The starting design is a nanobody that rests its binding loops against a helical surface of small ribosomal subunit protein bS20 from Chloroflexota. All structures and binding effects described here are computed, not measured.

Target sequence: MPAKKTHKQSVKRNERNHSVLSNTRSIVANARKDLASGDRDTAVESVRLAMRVLDRAVQKGILHKKNASRRKSRLAIHLNNM

Starting nanobody, numbered sequentially along the chain: QVQLVESGGGVVQPGRSLRLSCAASGFTGPIHFMGWYRQAPGKQRELVARILILFDIKNYADSVKGRFTISRDNSKNTMYLQMNSLKPEDTAVYYCAATEDVLRPINFDHWGQGTQVTVSS

Here is the predicted structure of the unmutated complex.
């Protein structure tokens, strides 16, 4: 029965990892949309959230550090150019 | 069917503390964001604190940073706002807000009725 219990735990972890990745993508996409809108005050808040979400996804071991750093850098550049 | 019920408001002297609670029920899916907003007379409703539940990421208005703490009871779908070192300018109706929507993380679509907090001598 240990293999059955281990399988259930693996399925639950994979569902959580998928949720974290999906939420991360949505939050980054929302930040890009706000950057494109020209409303700097809204974009500042959305970008700050996206950067923290990217960092937390790395801390959880779900997103690679290099991927997160690249996305954060692109967001910072866009915000500075507004 | 979705309900957010705030409690814990009241009248207190400056420097004292209050703890607000928000009980959430009737949601069919996971709640992604919860938050506290406040509205003082003649002013616009403003964000006080927000939590992105899956990531445990918390945000605070500058005016309350270091004084207020948002938290959640994982077992009960209950959110709290611990309000320390209260000031007269914290006087407002406090609203609990929530959304299941991760695509629009700052657009809360469910709101409570509000609880009054009054800070005066």
């Amino acid at each position: 029965m240990p293999a059955k219990k281990t399988h259930k735990q693996s399925v639950k972890r994979n569902e959580r990892n998928h949720s974290v990745l999906s939420n991360t993508r949505s939050i980054v996409a929302n930040a890009r949309k706000d950057l494109a809108s020209g409303d700097r005050d809204t974009a500042v808040e959305s970008v700050r959230l996206a950067m923290r979400v990217l960092d937390r996804a790395v801390q959880k071991g779900i997103l690679h550090k290099k991927n997160a750093s690249r996305r954060k850098s692109r967001l910072a550049i866009h915000l500075n150019n507004m | 069917q979705v309900q957010l019920v705030e409690s814990g408001g009241g009248v207190v002297q400056p420097g004292r503390s209050l703890r607000l609670s928000c009980a959430a029920s009737g949601f069919t899916g996971p709640i992604h964001f919860m938050g506290w907003y406040r509205q003082a007379p003649g002013k616009q409703r403003e964000l006080v604190a927000r939590i992105l539940i899956l990531f445990d990421i918390k945000n605070y208005a500058d005016s309350v940073k270091g004084r207020f703490t948002i938290s959640r009871d994982n077992s009960k779908n209950t959110m709290y706002l611990q309000m320390n070192s209260l000031k007269p300018e914290d006087t407002a109706v406090y609203y609990c807000a929530a959304t299941e929507d991760v695509l629009r993380p700052i657009n809360f679509d469910h709101w409570g009725q509000g609880t009054q907090v009054t800070v005066s001598s």

The binder's CDR2 loop supplies much of the interface. Its L54, F55 and I57 cover a patch formed by target S19, V20, N23, R52, V53 and R56, while its backbone hydrogen-bonds to both arginines. In CDR1, H32 hydrogen-bonds to target N23. In CDR3, V102 lies against target N23 and I27, L103 against target S26, and P105 against target L49. Each mutant is built on and compared with the best design so far, called the reference.

Q: What does H32→Q + I106→R do?

A: Predicted binding is far stronger, and this mutant becomes the reference. Q32 keeps the hydrogen bond to target N23. In CDR3, where I106 had no stable partner, R106 lies along target E45 and forms a salt bridge. That charge pair plausibly helps, though neither change is tested alone.

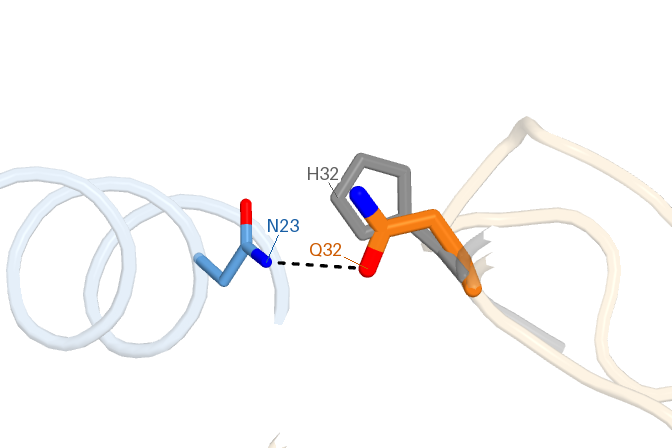
H32→Q beside target N23, with the old side chain gray, the new one orange and the target blue. These views use one predicted model apiece and draw its polar contacts as dashes; the discussion ignores those that don't recur across predictions.

Q: How does L54→T + F55→W fare?

A: It underperforms badly in silico. The shorter T54 gives up leucine's packing against target S19 and V20, while the larger W55 spreads onto target A57 and K60. Binder V102 also loses touch with target N23. The added bulk may be poor compensation for the lost packing.

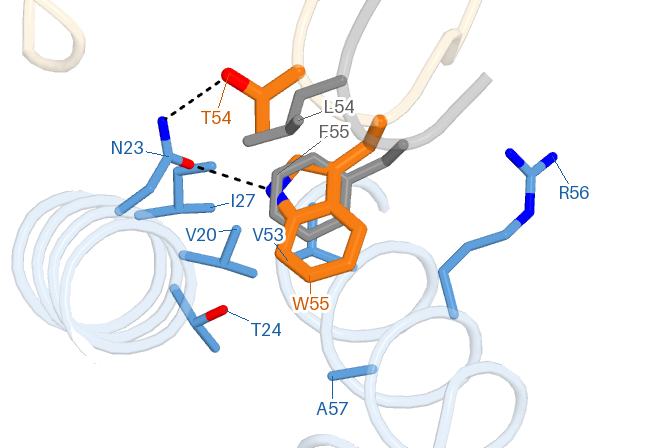
L54→T + F55→W among target V20, N23, V53 and R56.

Q: What about F55→I + I57→Y?

A: This pair is predicted to bind far worse. In the reference, both positions press against target V53 and R56. The mutant cannot be placed reliably on the target, so its contacts offer no explanation.

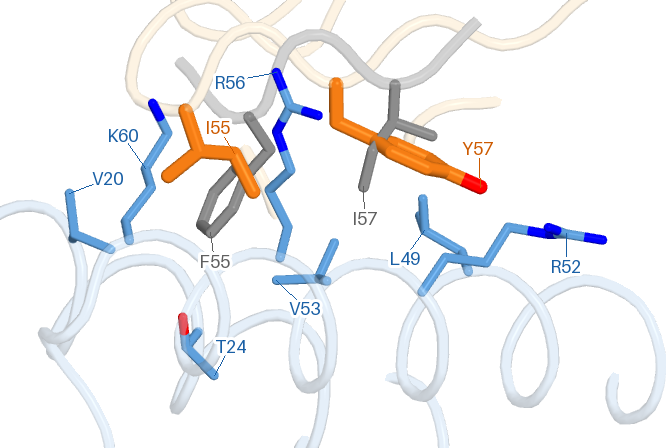
F55→I + I57→Y near target V20, R52, V53 and R56.

Q: What happens with L52→I + R106→K?

A: Predicted binding is much weaker. In CDR2, I52 settles against target L49, which leucine only grazed, but K106 loses the salt bridge to target E45. Lysine keeps the charge yet may lack arginine's reach, although either change could be responsible.

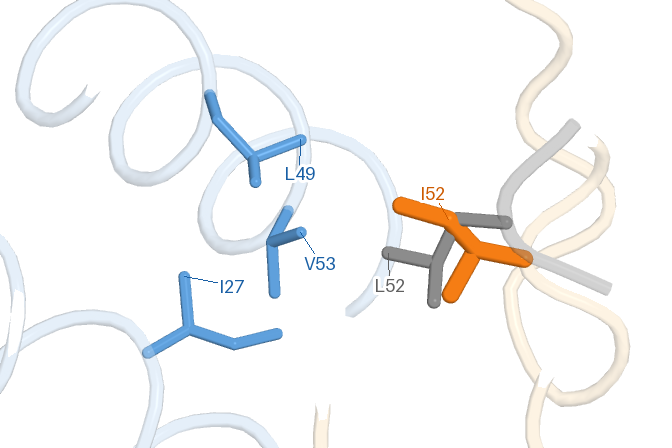
L52→I beside target I27, L49 and V53.

Q: How does F33→W compare?

A: It outperforms the reference in silico and is carried forward. In CDR1, F33 only brushed target L49, whereas the larger indole packs against it, probably burying more nonpolar surface. Binder L103 also gains contact with target I27.

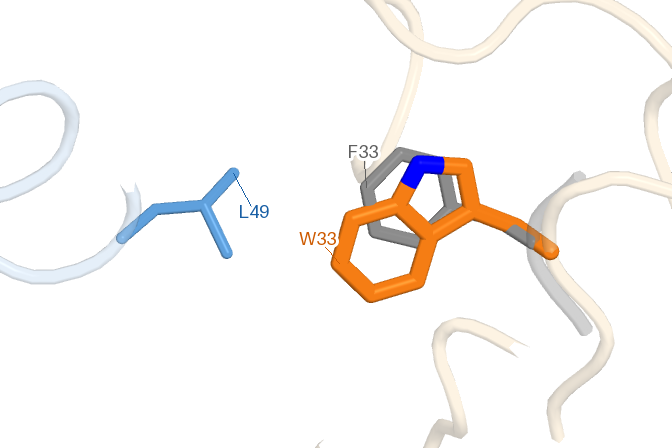
F33→W next to target L49.

Q: What comes of F55→Y?

A: Predicted binding is about the same, so F55 stays. Tyrosine preserves the ring's packing and adds hydrogen bonds to target T24 and the backbone of target V20. These may only repay the cost of stripping water from its hydroxyl.

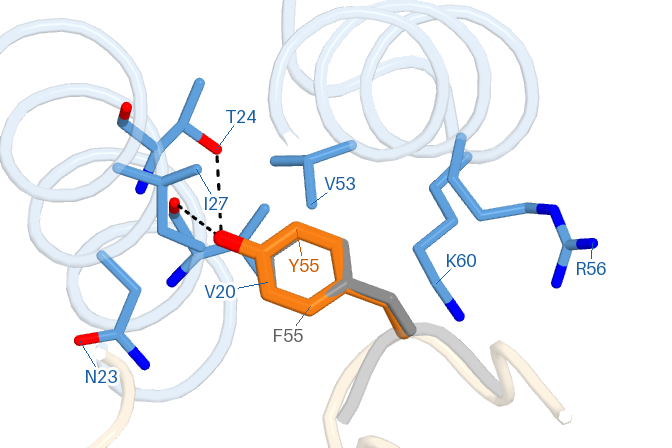
F55→Y among target V20, N23, T24, V53 and R56.

Q: And Q32→S?

A: The prediction hardly moves, and Q32 remains. The shorter serine loses the hydrogen bond to target N23, suggesting that this bond contributes little.

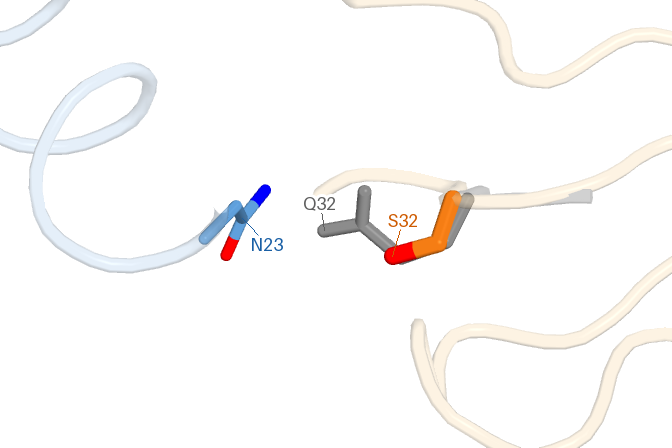
Q32→S beside target N23.

Q: What is the effect of D56→E + L103→I?

A: The mutant ties in silico and is set aside. E56 still bonds to target R56 through its backbone, which either acid can do. I103 covers target S26, I27 and N30 as leucine did. Binder L54 loses a backbone hydrogen bond to target K60 without evident cost.

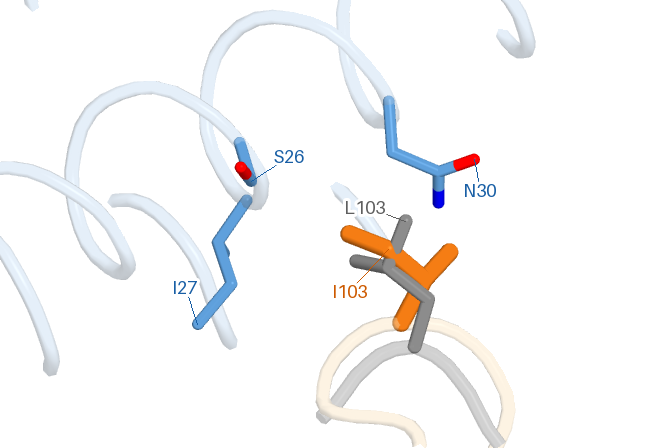
L103→I against target S26, I27 and N30.

Q: How does F55→Y + L103→Y turn out?

A: It is predicted to diminish binding sharply. Y55 makes the same contacts as when it was neutral alone, which implicates Y103 or the combination. Y103 keeps target S26 and N30 but loses target I27. Its rigid ring may fit poorly, though the contacts alone do not establish why.

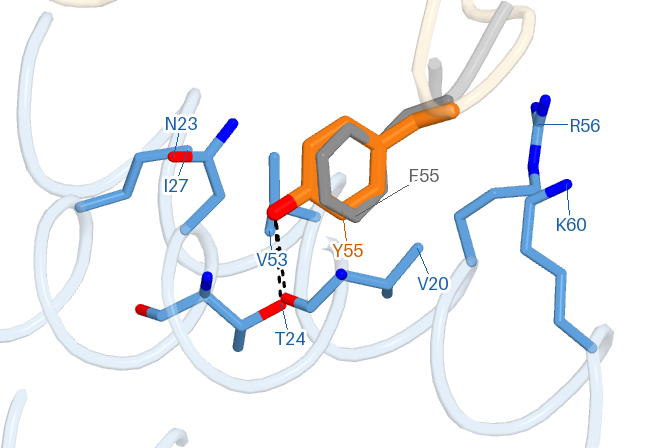
F55→Y near target V20, T24, V53 and R56.

Q: What about I57→L + R106→H?

A: Predicted binding holds level, and neither change is kept. L57 covers target R52, V53 and R56 just as isoleucine did. H106 has no lasting contact, but R106 only skims target E45 in this reference, so there may be little to lose.

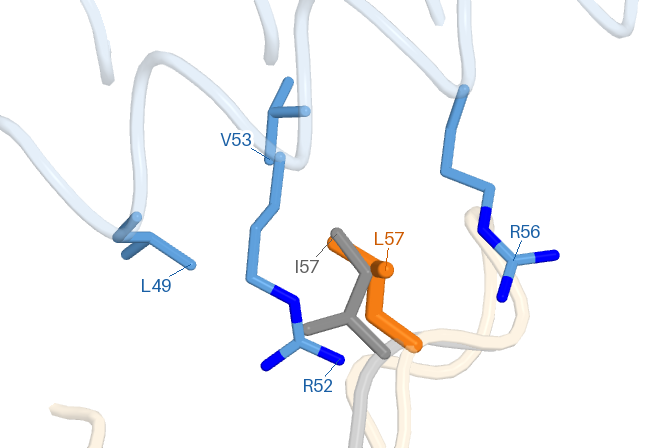
I57→L beside target L49, R52, V53 and R56.

Q: What does F55→N + N59→Q do?

A: It is expected to hurt binding. N55 hydrogen-bonds to target N23, T24 and the V20 backbone, but the ring's packing on target V20, N23, V53 and R56 disappears. Q59, in CDR2, makes only glancing contact. The likely reading is that polar bonds cannot replace the buried ring, even with a new salt bridge from binder D56 to target R56.

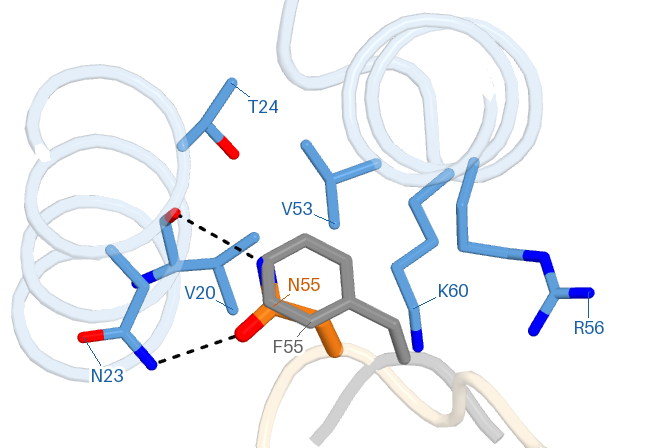
F55→N among target V20, N23, T24 and V53.

Q: Where does L103→R land?

A: It matches the reference in silico, so leucine stays. Arginine lies against target S26 and N30 but leaves target I27, while binder R106 gains packing on target E45. Losing that I27 contact therefore seems insufficient to explain the Y103 result.

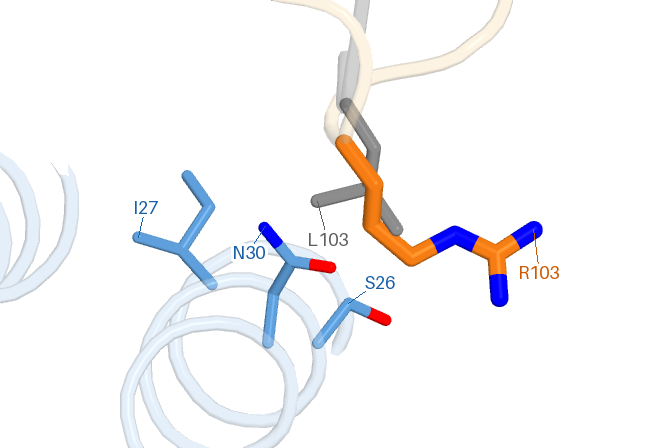
L103→R near target S26, I27 and N30.

Q: How does N59→E + P105→F fare?

A: It is predicted to boost binding, and both changes join the reference. E59 turns a faint contact with target R52 into a salt bridge. F105 packs against target E45 and L49, where proline no longer had a steady contact. Binder R50 also pairs with target E45, and binder R106 reaches target D34 and the T42 backbone. Charge matching and added packing may both contribute.

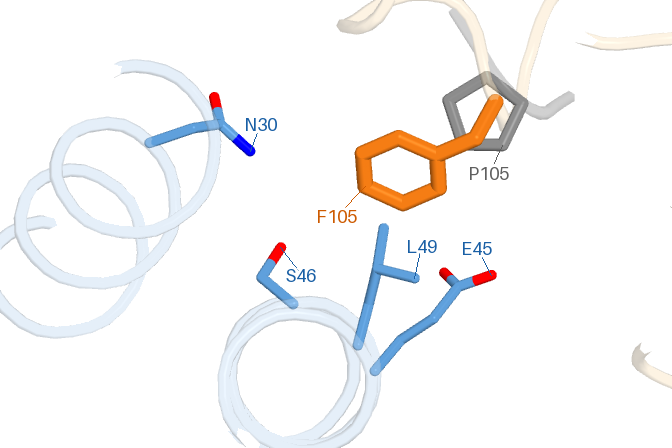
P105→F beside target N30, E45, S46 and L49.

Q: What happens with V102→I?

A: Predicted binding is essentially unchanged, and valine stays. Both side chains rest on target N23 and I27, so the extra carbon finds no new partner.

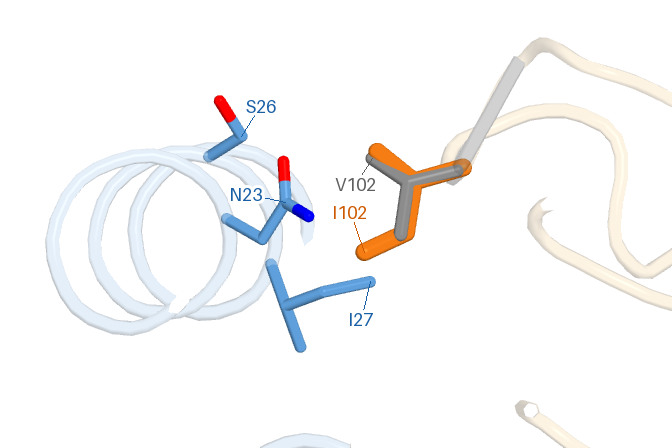
V102→I near target N23, S26 and I27.

Q: And L52→Y + F105→N?

A: This mutant is predicted to bind much worse. Y52 gains packing against target I27 and V53, but N105 surrenders the ring's hold on target E45 and L49. Binder L54, F55 and R106 also lose target S19, N23 and D34, respectively. Either change could be unsettling the wider fit.

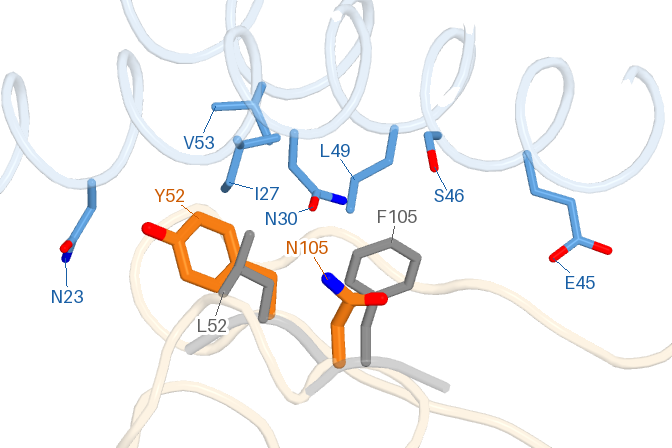
L52→Y + F105→N among target I27, E45, L49 and V53.

Q: What comes of E59→D?

A: The two are comparable in silico, and E59 is retained. Aspartate still forms the salt bridge with target R52, so either length of acid appears to serve.

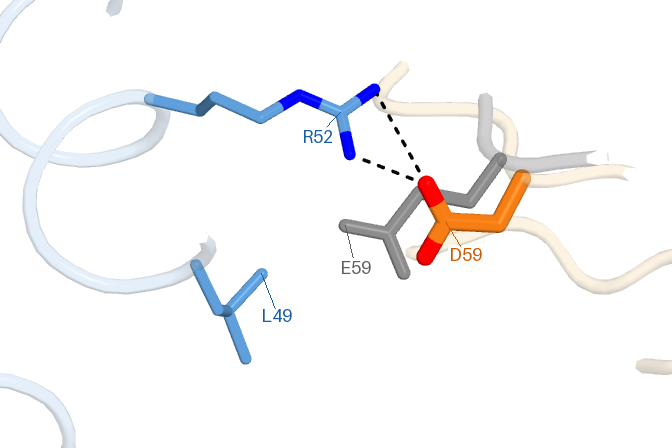
E59→D beside target L49 and R52.

Q: How does L54→Y + R106→D compare?

A: Predicted binding is weaker. Y54 lies against target V20 and K60 but loses target S19 and the backbone bond to that lysine. D106 drops all of arginine's contacts, including salt bridges to target D34 and E45. Those acids probably repel aspartate, though the effects of the two changes cannot be separated.

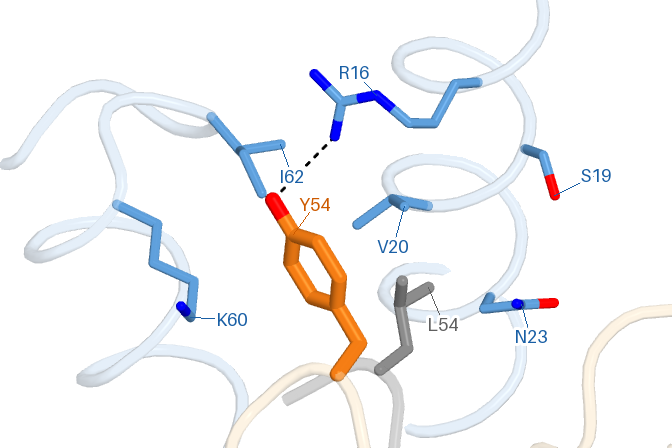
L54→Y near target S19, V20 and K60.

Q: What does K58→G do?

A: It leaves predicted binding about level, and K58 stays. This CDR2 position bonds to target R52 through its backbone, which glycine preserves, so the side chain seems dispensable.

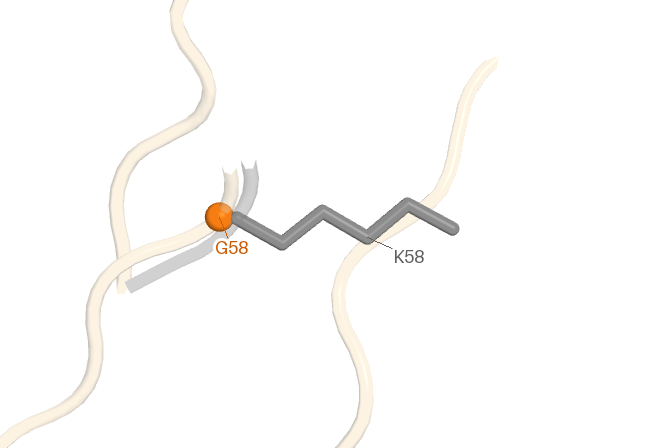
K58→G, with no target residue close enough to draw.

The best design overall carries H32→Q + F33→W + N59→E + P105→F + I106→R. Its interface is modelled with confidence, and it is predicted to bind far better than the start.

Final sequence: QVQLVESGGGVVQPGRSLRLSCAASGFTGPIQWMGWYRQAPGKQRELVARILILFDIKEYADSVKGRFTISRDNSKNTMYLQMNSLKPEDTAVYYCAATEDVLRFRNFDHWGQGTQVTVSS

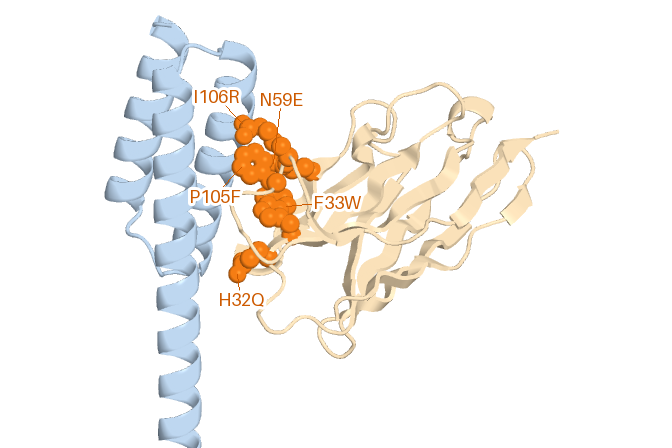
The final complex, with the target pale blue, the binder pale orange and side chains that differ from the start as orange spheres.

Against this target, the predictions favor a nonpolar CDR2 core. That means leucine at binder position 54, phenylalanine or tyrosine at 55 over target V20, N23, V53 and R56, and isoleucine or leucine at 57. They also favor large aromatics at binder 33 and 105, both meeting target L49. Around this packing, the preferred design matches charges, with an acid at binder 59 facing target R52 and arginine at binder 106 facing target D34 and E45.

Binder positions 32, 56, 58 and 102 tolerate the alternatives tried, and 103 accepts isoleucine or arginine. The predictions argue against small polar residues at binder 54, 55 or 105, tyrosine at 103, an acid at 106 and replacing L52, although each of these warnings comes from a mutant with two changes.